# Nanobody side chains at a helix-and-loop site on succinate dehydrogenase assembly factor 2

An exposed tryptophan among arginines, with a glutamate nearby, poses a mixed chemical problem. A binder has to cover an aromatic ring while satisfying the charged groups and loop backbone around it. The target here is succinate dehydrogenase assembly factor 2 from Teredinibacter turnerae, and the binder is a nanobody (VHH). All structures and effects on binding described below are computed predictions, not laboratory measurements.

Target sequence: MDINRLRWASRRGMLELDLVLLPFLENHFHSLNAEDQRFFETLLECEDQDLFNWFLRKNLPDDENLRRIVTIILSHTGLQDGR

Starting nanobody: EVQLQASGGGFVQPGGSLRLSCAASGSPISNYGVGWFRQAPGKEREFVSAIDDAGINESYYADSVKGRFTISRDNSKNTVYLQMNSLRAEDTATYYCAPKVGGAVSLTDAYWGQGTQVTVSS

Backbone model:
Amino acid sequence: MDINRLRWASRRGMLELDLVLLPFLENHFHSLNAEDQRFFETLLECEDQDLFNWFLRKNLPDDENLRRIVTIILSHTGLQDGR
Amino acid sequence: EVQLQASGGGFVQPGGSLRLSCAASGSPISNYGVGWFRQAPGKEREFVSAIDDAGINESYYADSVKGRFTISRDNSKNTVYLQMNSLRAEDTATYYCAPKVGGAVSLTDAYWGQGTQVTVSS
């Protein structure tokens, strides 16, 4: 996956999401194994409303793979306040 | 719903230039981020360049094309352009454009259309 494409896909234009996705991409994406990197790419295909619910409201996704990558992101960013 | 059509491909010698067009219908192009992708025979589809919607208006480039390609938006013509300079044989591919809808990037072939062929050869 091209990092520049991921930057484009991670930029949602919503401050709450940009503050979660962009720092994670720049600081932690490279440390993921290949499978979790693919889950991150899949996550970026999801709509902003779903991402907001998962990251800010902590309503984890039903899908096993999406739940895994969302949990990883939350653990690395320290975002726990539901904002 | 926005529909995008890529055009402007052709045959060009190494070092030459081409400008690709991604013309929108059904909705204003200004509401969408647009990405350019390419695929050479026997290779995977790869990212080339992208521009955000007019409100953000940021541009992105694959490392292999930085400094040679420039993406731009002309909202009055409802079109995104990819100016390709200093073309190389490695740039030979079918080029596709696709919208970024609701923050998501559609990966289905229906959004990408048939593409436009760029052939760089001596």

Numbering is sequential along each chain and follows no antibody scheme. Each step makes its swaps together on the current lead, the best binder so far.

## 1. I51F and A104W

Ile51 in CDR2 grazes target Trp8, and Ala104 in CDR3 rests against target Glu45. The variant underperforms the starting design in silico and is dropped. Phe51 and Trp104 keep the same partners, so the larger rings appear to add bulk without useful contact.

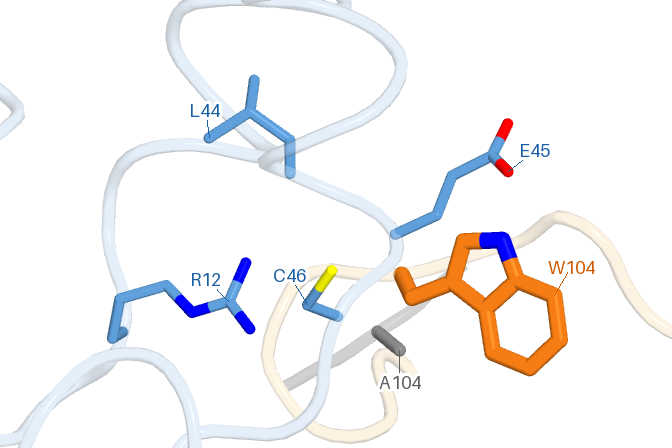
A104W near target Leu44 and Glu45, with the old side chain gray, the new one orange and target residues blue. The close-ups each come from a single predicted structure, whose polar contacts are dashed; the text follows the consensus of the predictions, so the two can differ.

## 2. G33W, I56Y and G102E

Gly33 in CDR1 skims target Trp8, Ile56 in CDR2 packs against target Arg11, and Gly102 in CDR3 brushes target Arg12, Glu47 and Asp48. This combination underperforms badly in silico, with no reliable binding pose. Crowding by the rings or repulsion between Glu102 and the target's acids could be responsible.

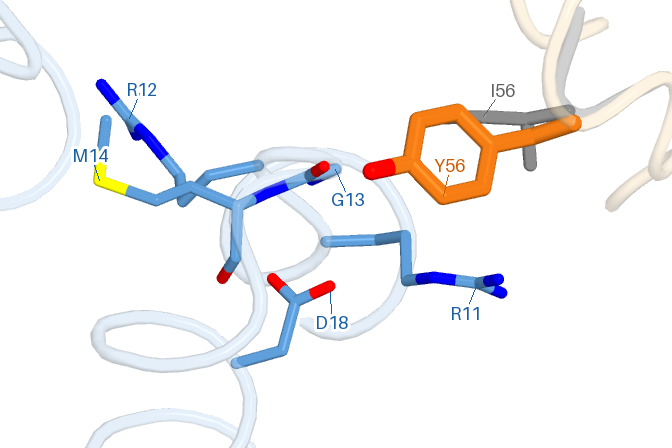
I56Y overlaid on the earlier pose, near target Arg11, Arg12 and Gly13.

## 3. G33S, G35N and A50I

Gly33 and Gly35 in CDR1 lie at the edge of target Trp8, while Ala50 in CDR2 packs against it. In silico the variant underperforms by a wide margin and cannot be placed confidently. All three swaps enlarge residues around the indole ring, which may leave it too little room.

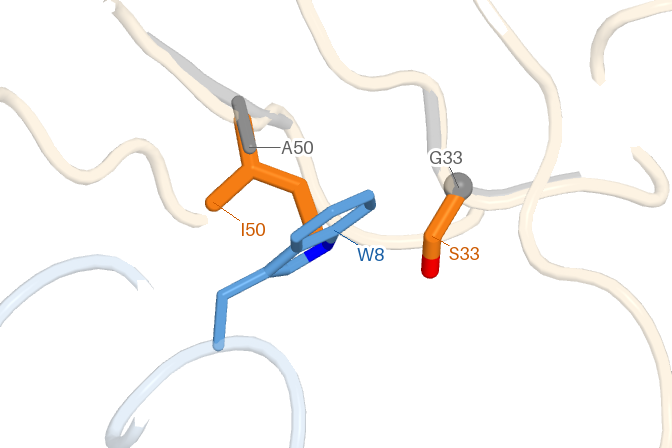
A50I and G33S overlaid on the earlier pose, beside target Trp8.

## 4. P28T and A110G

Neither Pro28 in CDR1 nor Ala110 in CDR3 has a consistent target contact. The variant is on a par with the current lead in silico and is not kept. Thr28 and Gly110 also stay off the interface, which probably explains the indifference.

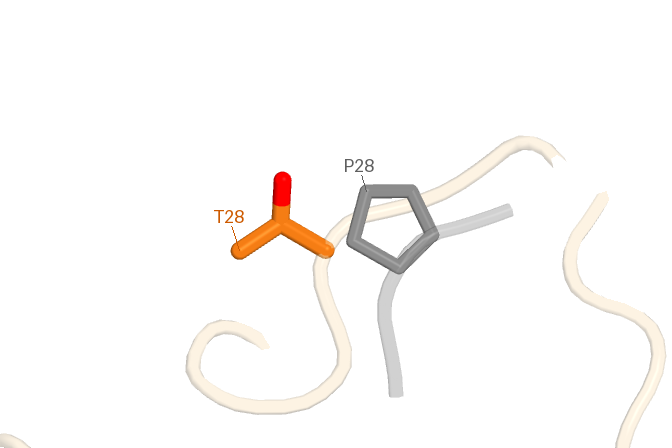
P28T, with no target residue close enough to draw.

## 5. G35W and A50I

These swaps replace Gly35, just within reach of target Trp8, and Ala50, which lies against it. The pair underperforms severely in silico, yielding no trustworthy complex. As in step 3, the new side chains plausibly fill space that the target's indole needs.

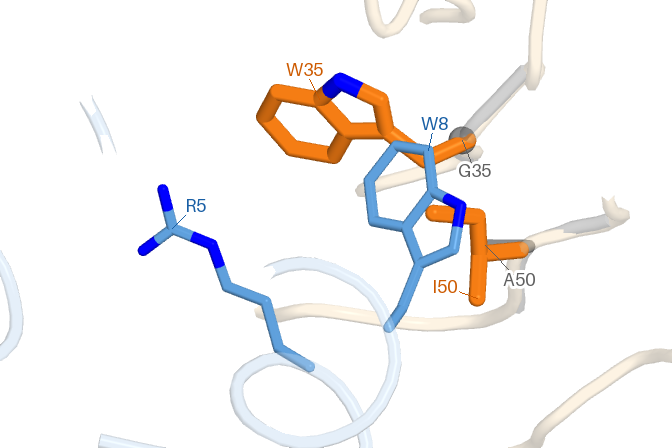
G35W and A50I overlaid on the earlier pose, near target Arg5 and Trp8.

## 6. D52L and V105M

Asp52 in CDR2 hydrogen-bonds to target Trp8, and Val105 in CDR3 packs against the same residue. The current lead outperforms this variant in silico. Leu52 contacts target Trp8 and Arg11, and Met105 stays on Trp8, but the hydrogen bond is gone and framework Phe37 loses its contact with the ring. The added hydrophobic surface apparently does not compensate.

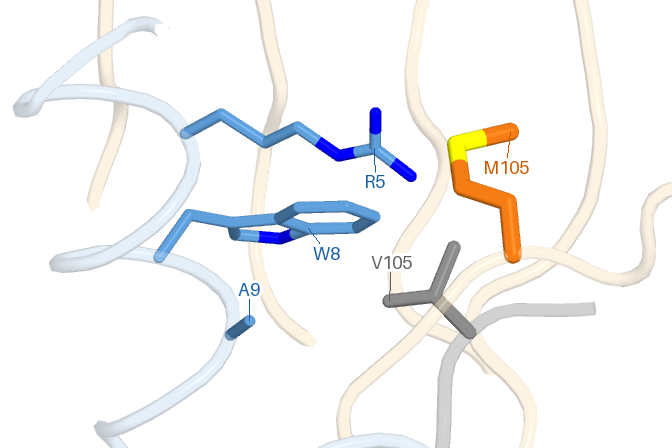
V105M beside target Arg5, Trp8 and Ala9.

## 7. D52W and A104M

Asp52 supplies a hydrogen bond to target Trp8, and Ala104 sits against target Glu45. Swapping both gives a design that greatly underperforms in silico and has no dependable pose. Each position has now taken a bulky residue in two unfavorable variants, suggesting limited room at one or both.

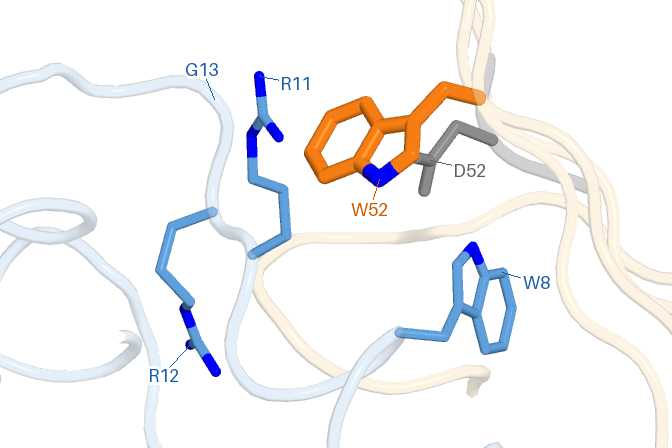
D52W near target Trp8, Arg11 and Arg12.

## 8. V34L and G103V

Val34 in CDR1 is marginal to target Trp8, while the backbone of Gly103 in CDR3 hydrogen-bonds to target Arg12. The result roughly ties in silico, so the lead stands. Leu34 remains peripheral, and Val103 loses the bond and only skims target Glu45. New packing of binder Ile56 on target Gly13 and binder Lys100 on target Ala9 may offset that loss.

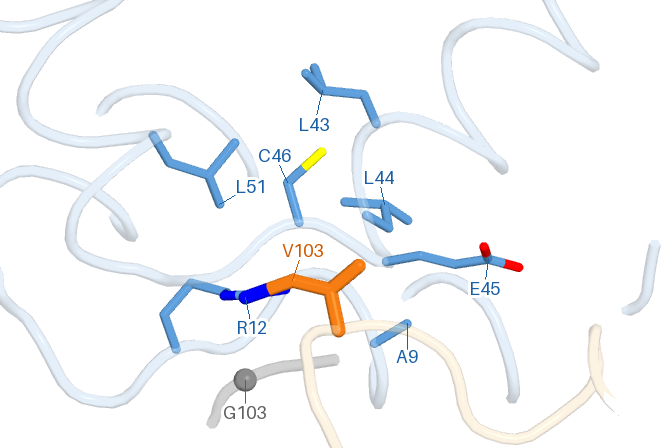
G103V near target Arg12, Leu44 and Glu45, with the old binder overlaid on the new pose.

## 9. A50V and G102D

Ala50 contacts target Trp8, and Gly102 lies close to target Arg12, Glu47 and Asp48. The variant underperforms heavily in silico, without a credible pose. Valine may crowd the indole, or aspartate may repel the target's acids as glutamate might in step 2.

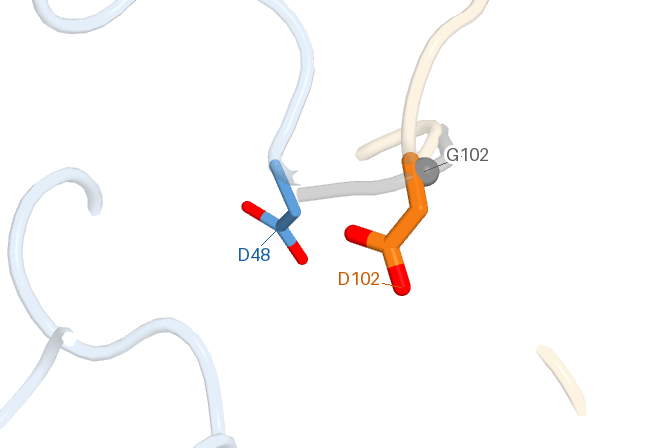
G102D overlaid on the earlier pose, beside target Asp48.

## 10. D52A, N57P and A104G

Asp52 bonds to target Trp8, Asn57 in CDR2 has no stable partner, and Ala104 packs against target Glu45. Performance in silico is essentially unchanged, and the swaps are not retained. Ala52 only grazes target Trp8, Gly104 grazes target Leu44, and Pro57 stays clear. Binder Glu58 gains a salt bridge to target Arg11 and binder Lys100 meets target Ala9, perhaps balancing the lost contacts.

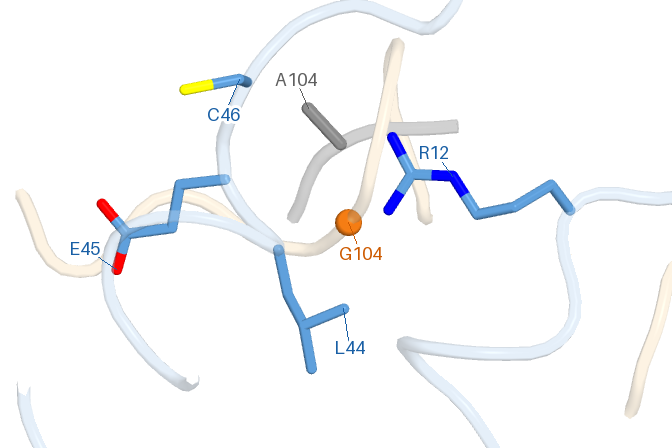
A104G near target Arg12, Leu44 and Glu45.

## 11. A98K and G103S

Ala98 in CDR3 lightly touches target Trp8, and Gly103 bonds through its backbone to target Arg12. This variant matches the current lead in silico without replacing it. Lys98 stays peripheral, and Ser103 makes only glancing contact with target Arg12 and the stretch from Leu44 to Glu47. Together with step 8, this suggests that the Gly103 bond is dispensable.

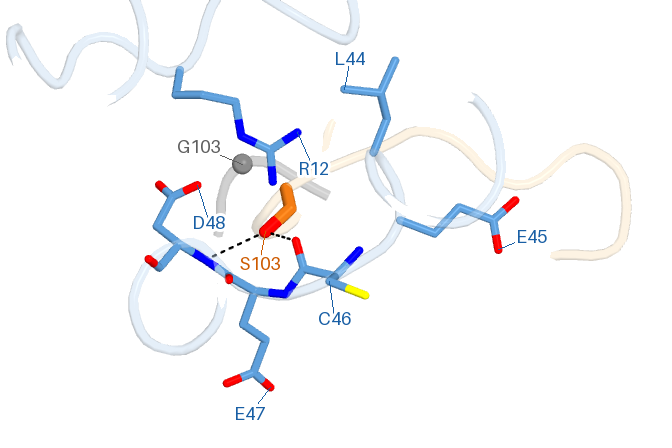
G103S near target Arg12 and Leu44 through Asp48.

## 12. G55R and V101Y

Gly55 in CDR2 and Val101 in CDR3 both lack a persistent target contact. The variant outperforms in silico and becomes the current lead. Arg55 hydrogen-bonds to the backbone of target Gly13, while Tyr101 has no steady partner. Arginine's long reach and hydrogen-bond donors suit an exposed loop backbone, making it the likelier contributor, although neither swap is tested alone.

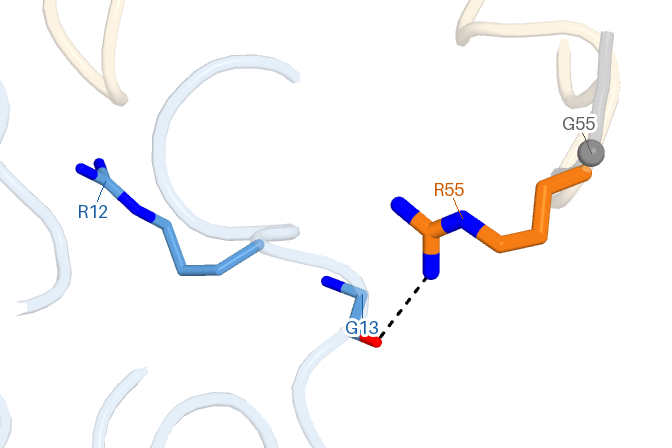
G55R beside target Arg12 and Gly13.

## 13. K100L, A104K and S106N

In CDR3, Lys100 bonds to the backbone of target Trp8 and Arg11 and packs against Trp8 and Ala9. Ala104 rests on target Glu45, which Ser106 also brushes. The triple swap underperforms drastically in silico, and no convincing pose emerges. Leucine cannot replace lysine's side-chain hydrogen bonds, and Lys104 adds bulk, so either could contribute.

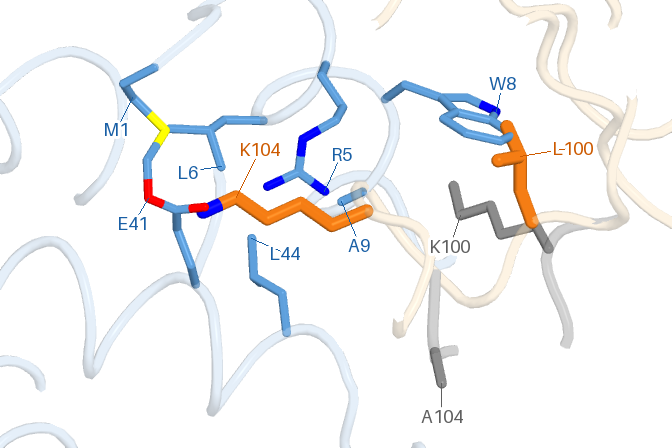
A104K and K100L overlaid on the earlier pose, near target Trp8, Ala9 and Leu44.

## 14. A50S, E58D and S106A

Ala50 packs against target Trp8, Glu58 in CDR2 skims target Arg11, and Ser106 skims target Glu45. Though conservative, these changes underperform sharply in silico and leave the pose unresolved. Serine may be too polar for the face of the indole, but the three effects cannot be separated.

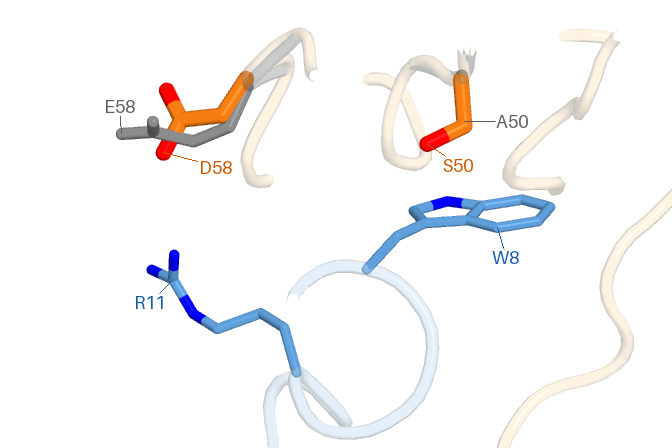
A50S and E58D overlaid on the earlier pose, near target Trp8 and Arg11.

## 15. G35I and R55Y

Gly35 borders target Trp8, and Arg55 bonds to the backbone of target Gly13. The current lead far outperforms this variant in silico, and the variant finds no reliable pose. Isoleucine may intrude on the indole's space, while tyrosine may be unable to reproduce arginine's bond.

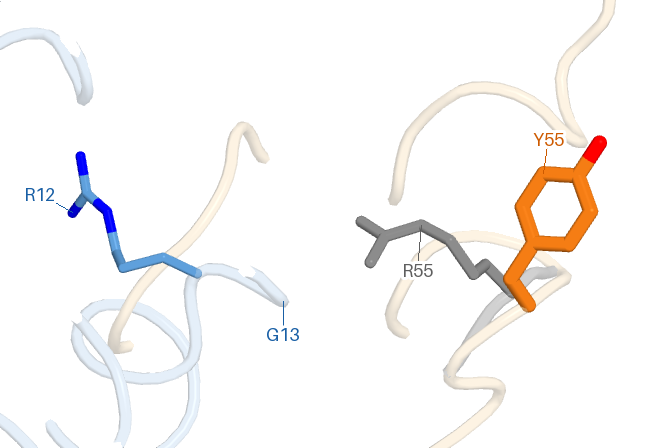
R55Y overlaid on the earlier pose, beside target Arg12 and Gly13.

## 16. D52N and A104G

Asp52 hydrogen-bonds to target Trp8, and Ala104 contacts target Glu45. Outperforming in silico, this pair is carried into the new lead. Asn52 keeps the bond with a neutral amide, while Gly104 grazes target Trp8, Ala9 and Leu44.

The binder's Ile51 backbone now bonds to target Trp8, its Gly103 backbone bonds to the target Leu44 backbone, and its Glu58 forms a salt bridge with target Arg11. These polar gains seem to outweigh framework Phe37 and Phe47 losing contact with target Trp8.

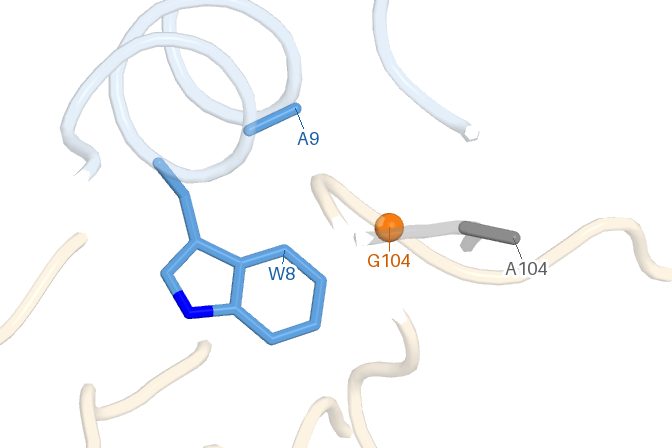
A104G near target Trp8 and Ala9, with the old binder overlaid on the new pose.

## 17. E58D, G104A and V105K

Glu58 pairs with target Arg11, Gly104 skims target Trp8, Ala9 and Leu44, and Val105 skims target Trp8 and Glu45. The variant outperforms in silico and takes over as the current lead. Asp58 preserves the salt bridge, making E58D a less likely culprit in step 14. Ala104 and Lys105 have no steady contacts, and the Gly103 bond to target Leu44 disappears.

The benefit may be indirect. Binder Phe47 returns to target Trp8, and binder Tyr101 now hydrogen-bonds to target Arg12 and the Ala9 backbone.

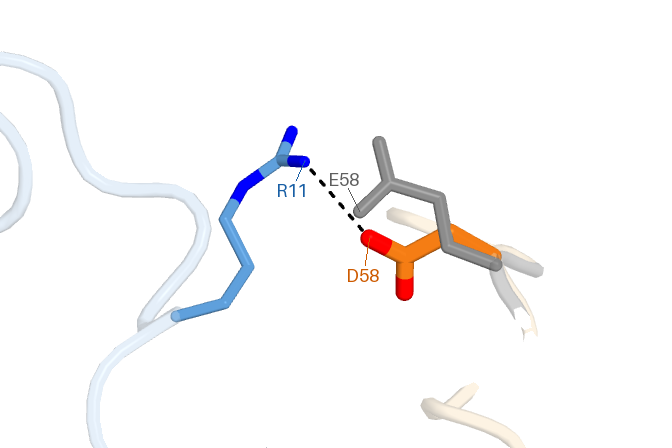
E58D beside target Arg11.

## 18. G35L and R55S

Gly35 sits at the fringe of target Trp8, and Arg55 bonds to the backbone of target Arg12 and Gly13. The design underperforms markedly in silico and is discarded. Leu35 packs against target Trp8, but Ser55 loses hold of the loop and the pose shifts. Binder Phe37 leaves target Arg5, Phe47 leaves target Trp8, and Tyr101 loses its bond to target Ala9. Crowding at 35 and the shorter reach at 55 are both plausible causes.

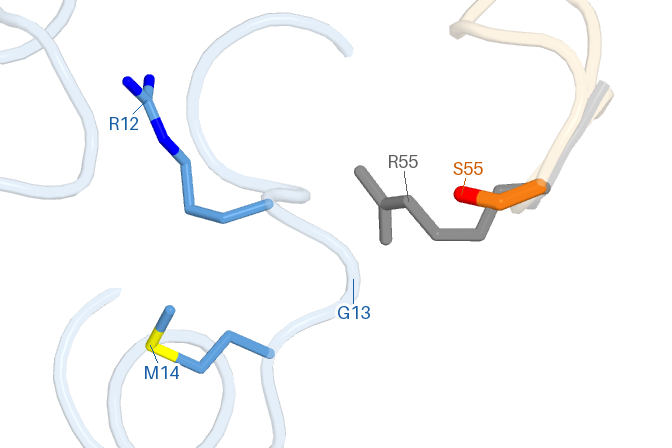
R55S near target Arg12, Gly13 and Met14.

## The resulting design

The best design overall comes from step 17 and carries D52N, G55R, E58D, V101Y and V105K. It far outperforms the starting nanobody in silico, and its interface is predicted with confidence.

Final nanobody: EVQLQASGGGFVQPGGSLRLSCAASGSPISNYGVGWFRQAPGKEREFVSAINDARINDSYYADSVKGRFTISRDNSKNTVYLQMNSLRAEDTATYYCAPKYGGAKSLTDAYWGQGTQVTVSS

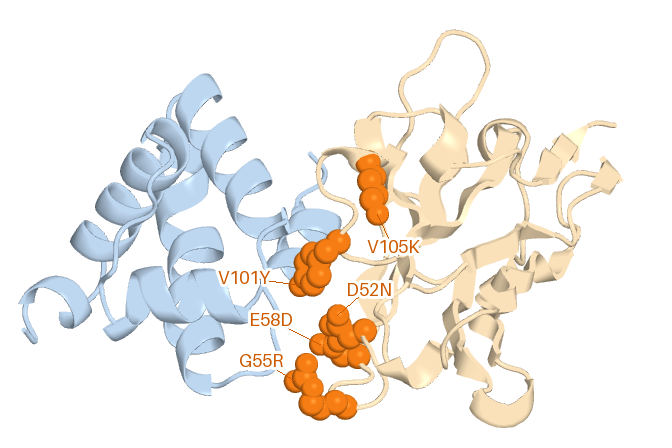
The final complex, with the target pale blue, the binder pale orange and side chains that differ from the start as orange spheres.

## What the predictions favor at this site

The predictions favor a close but uncrowded seat for target Trp8, formed by binder Phe47, Ala50, Tyr60 and Lys100. The Ile51 backbone and the small polar side chain of Asn52 add hydrogen bonds. Every variant that alters binder Gly33, Gly35 or Ala50 fares much worse, although always alongside other swaps.

Around that seat, the favored contacts are largely polar. Binder Arg55, Lys100 and Tyr101 bond to the target backbone between Trp8 and Gly13, Tyr101 also engages target Arg12, and an acid at binder position 58 pairs with target Arg11. The Gly102 and Gly103 backbones bond to target Glu45. In the framework, whose residues are never varied, Tyr61, Asp63 and Lys66 hold target Asn4, and Phe37 covers target Arg5.

The models prefer glycine or alanine at binder position 104. With the same caution about combined swaps, they argue against large hydrophobic residues at 52, acids at 102, and replacing Arg55 or Lys100.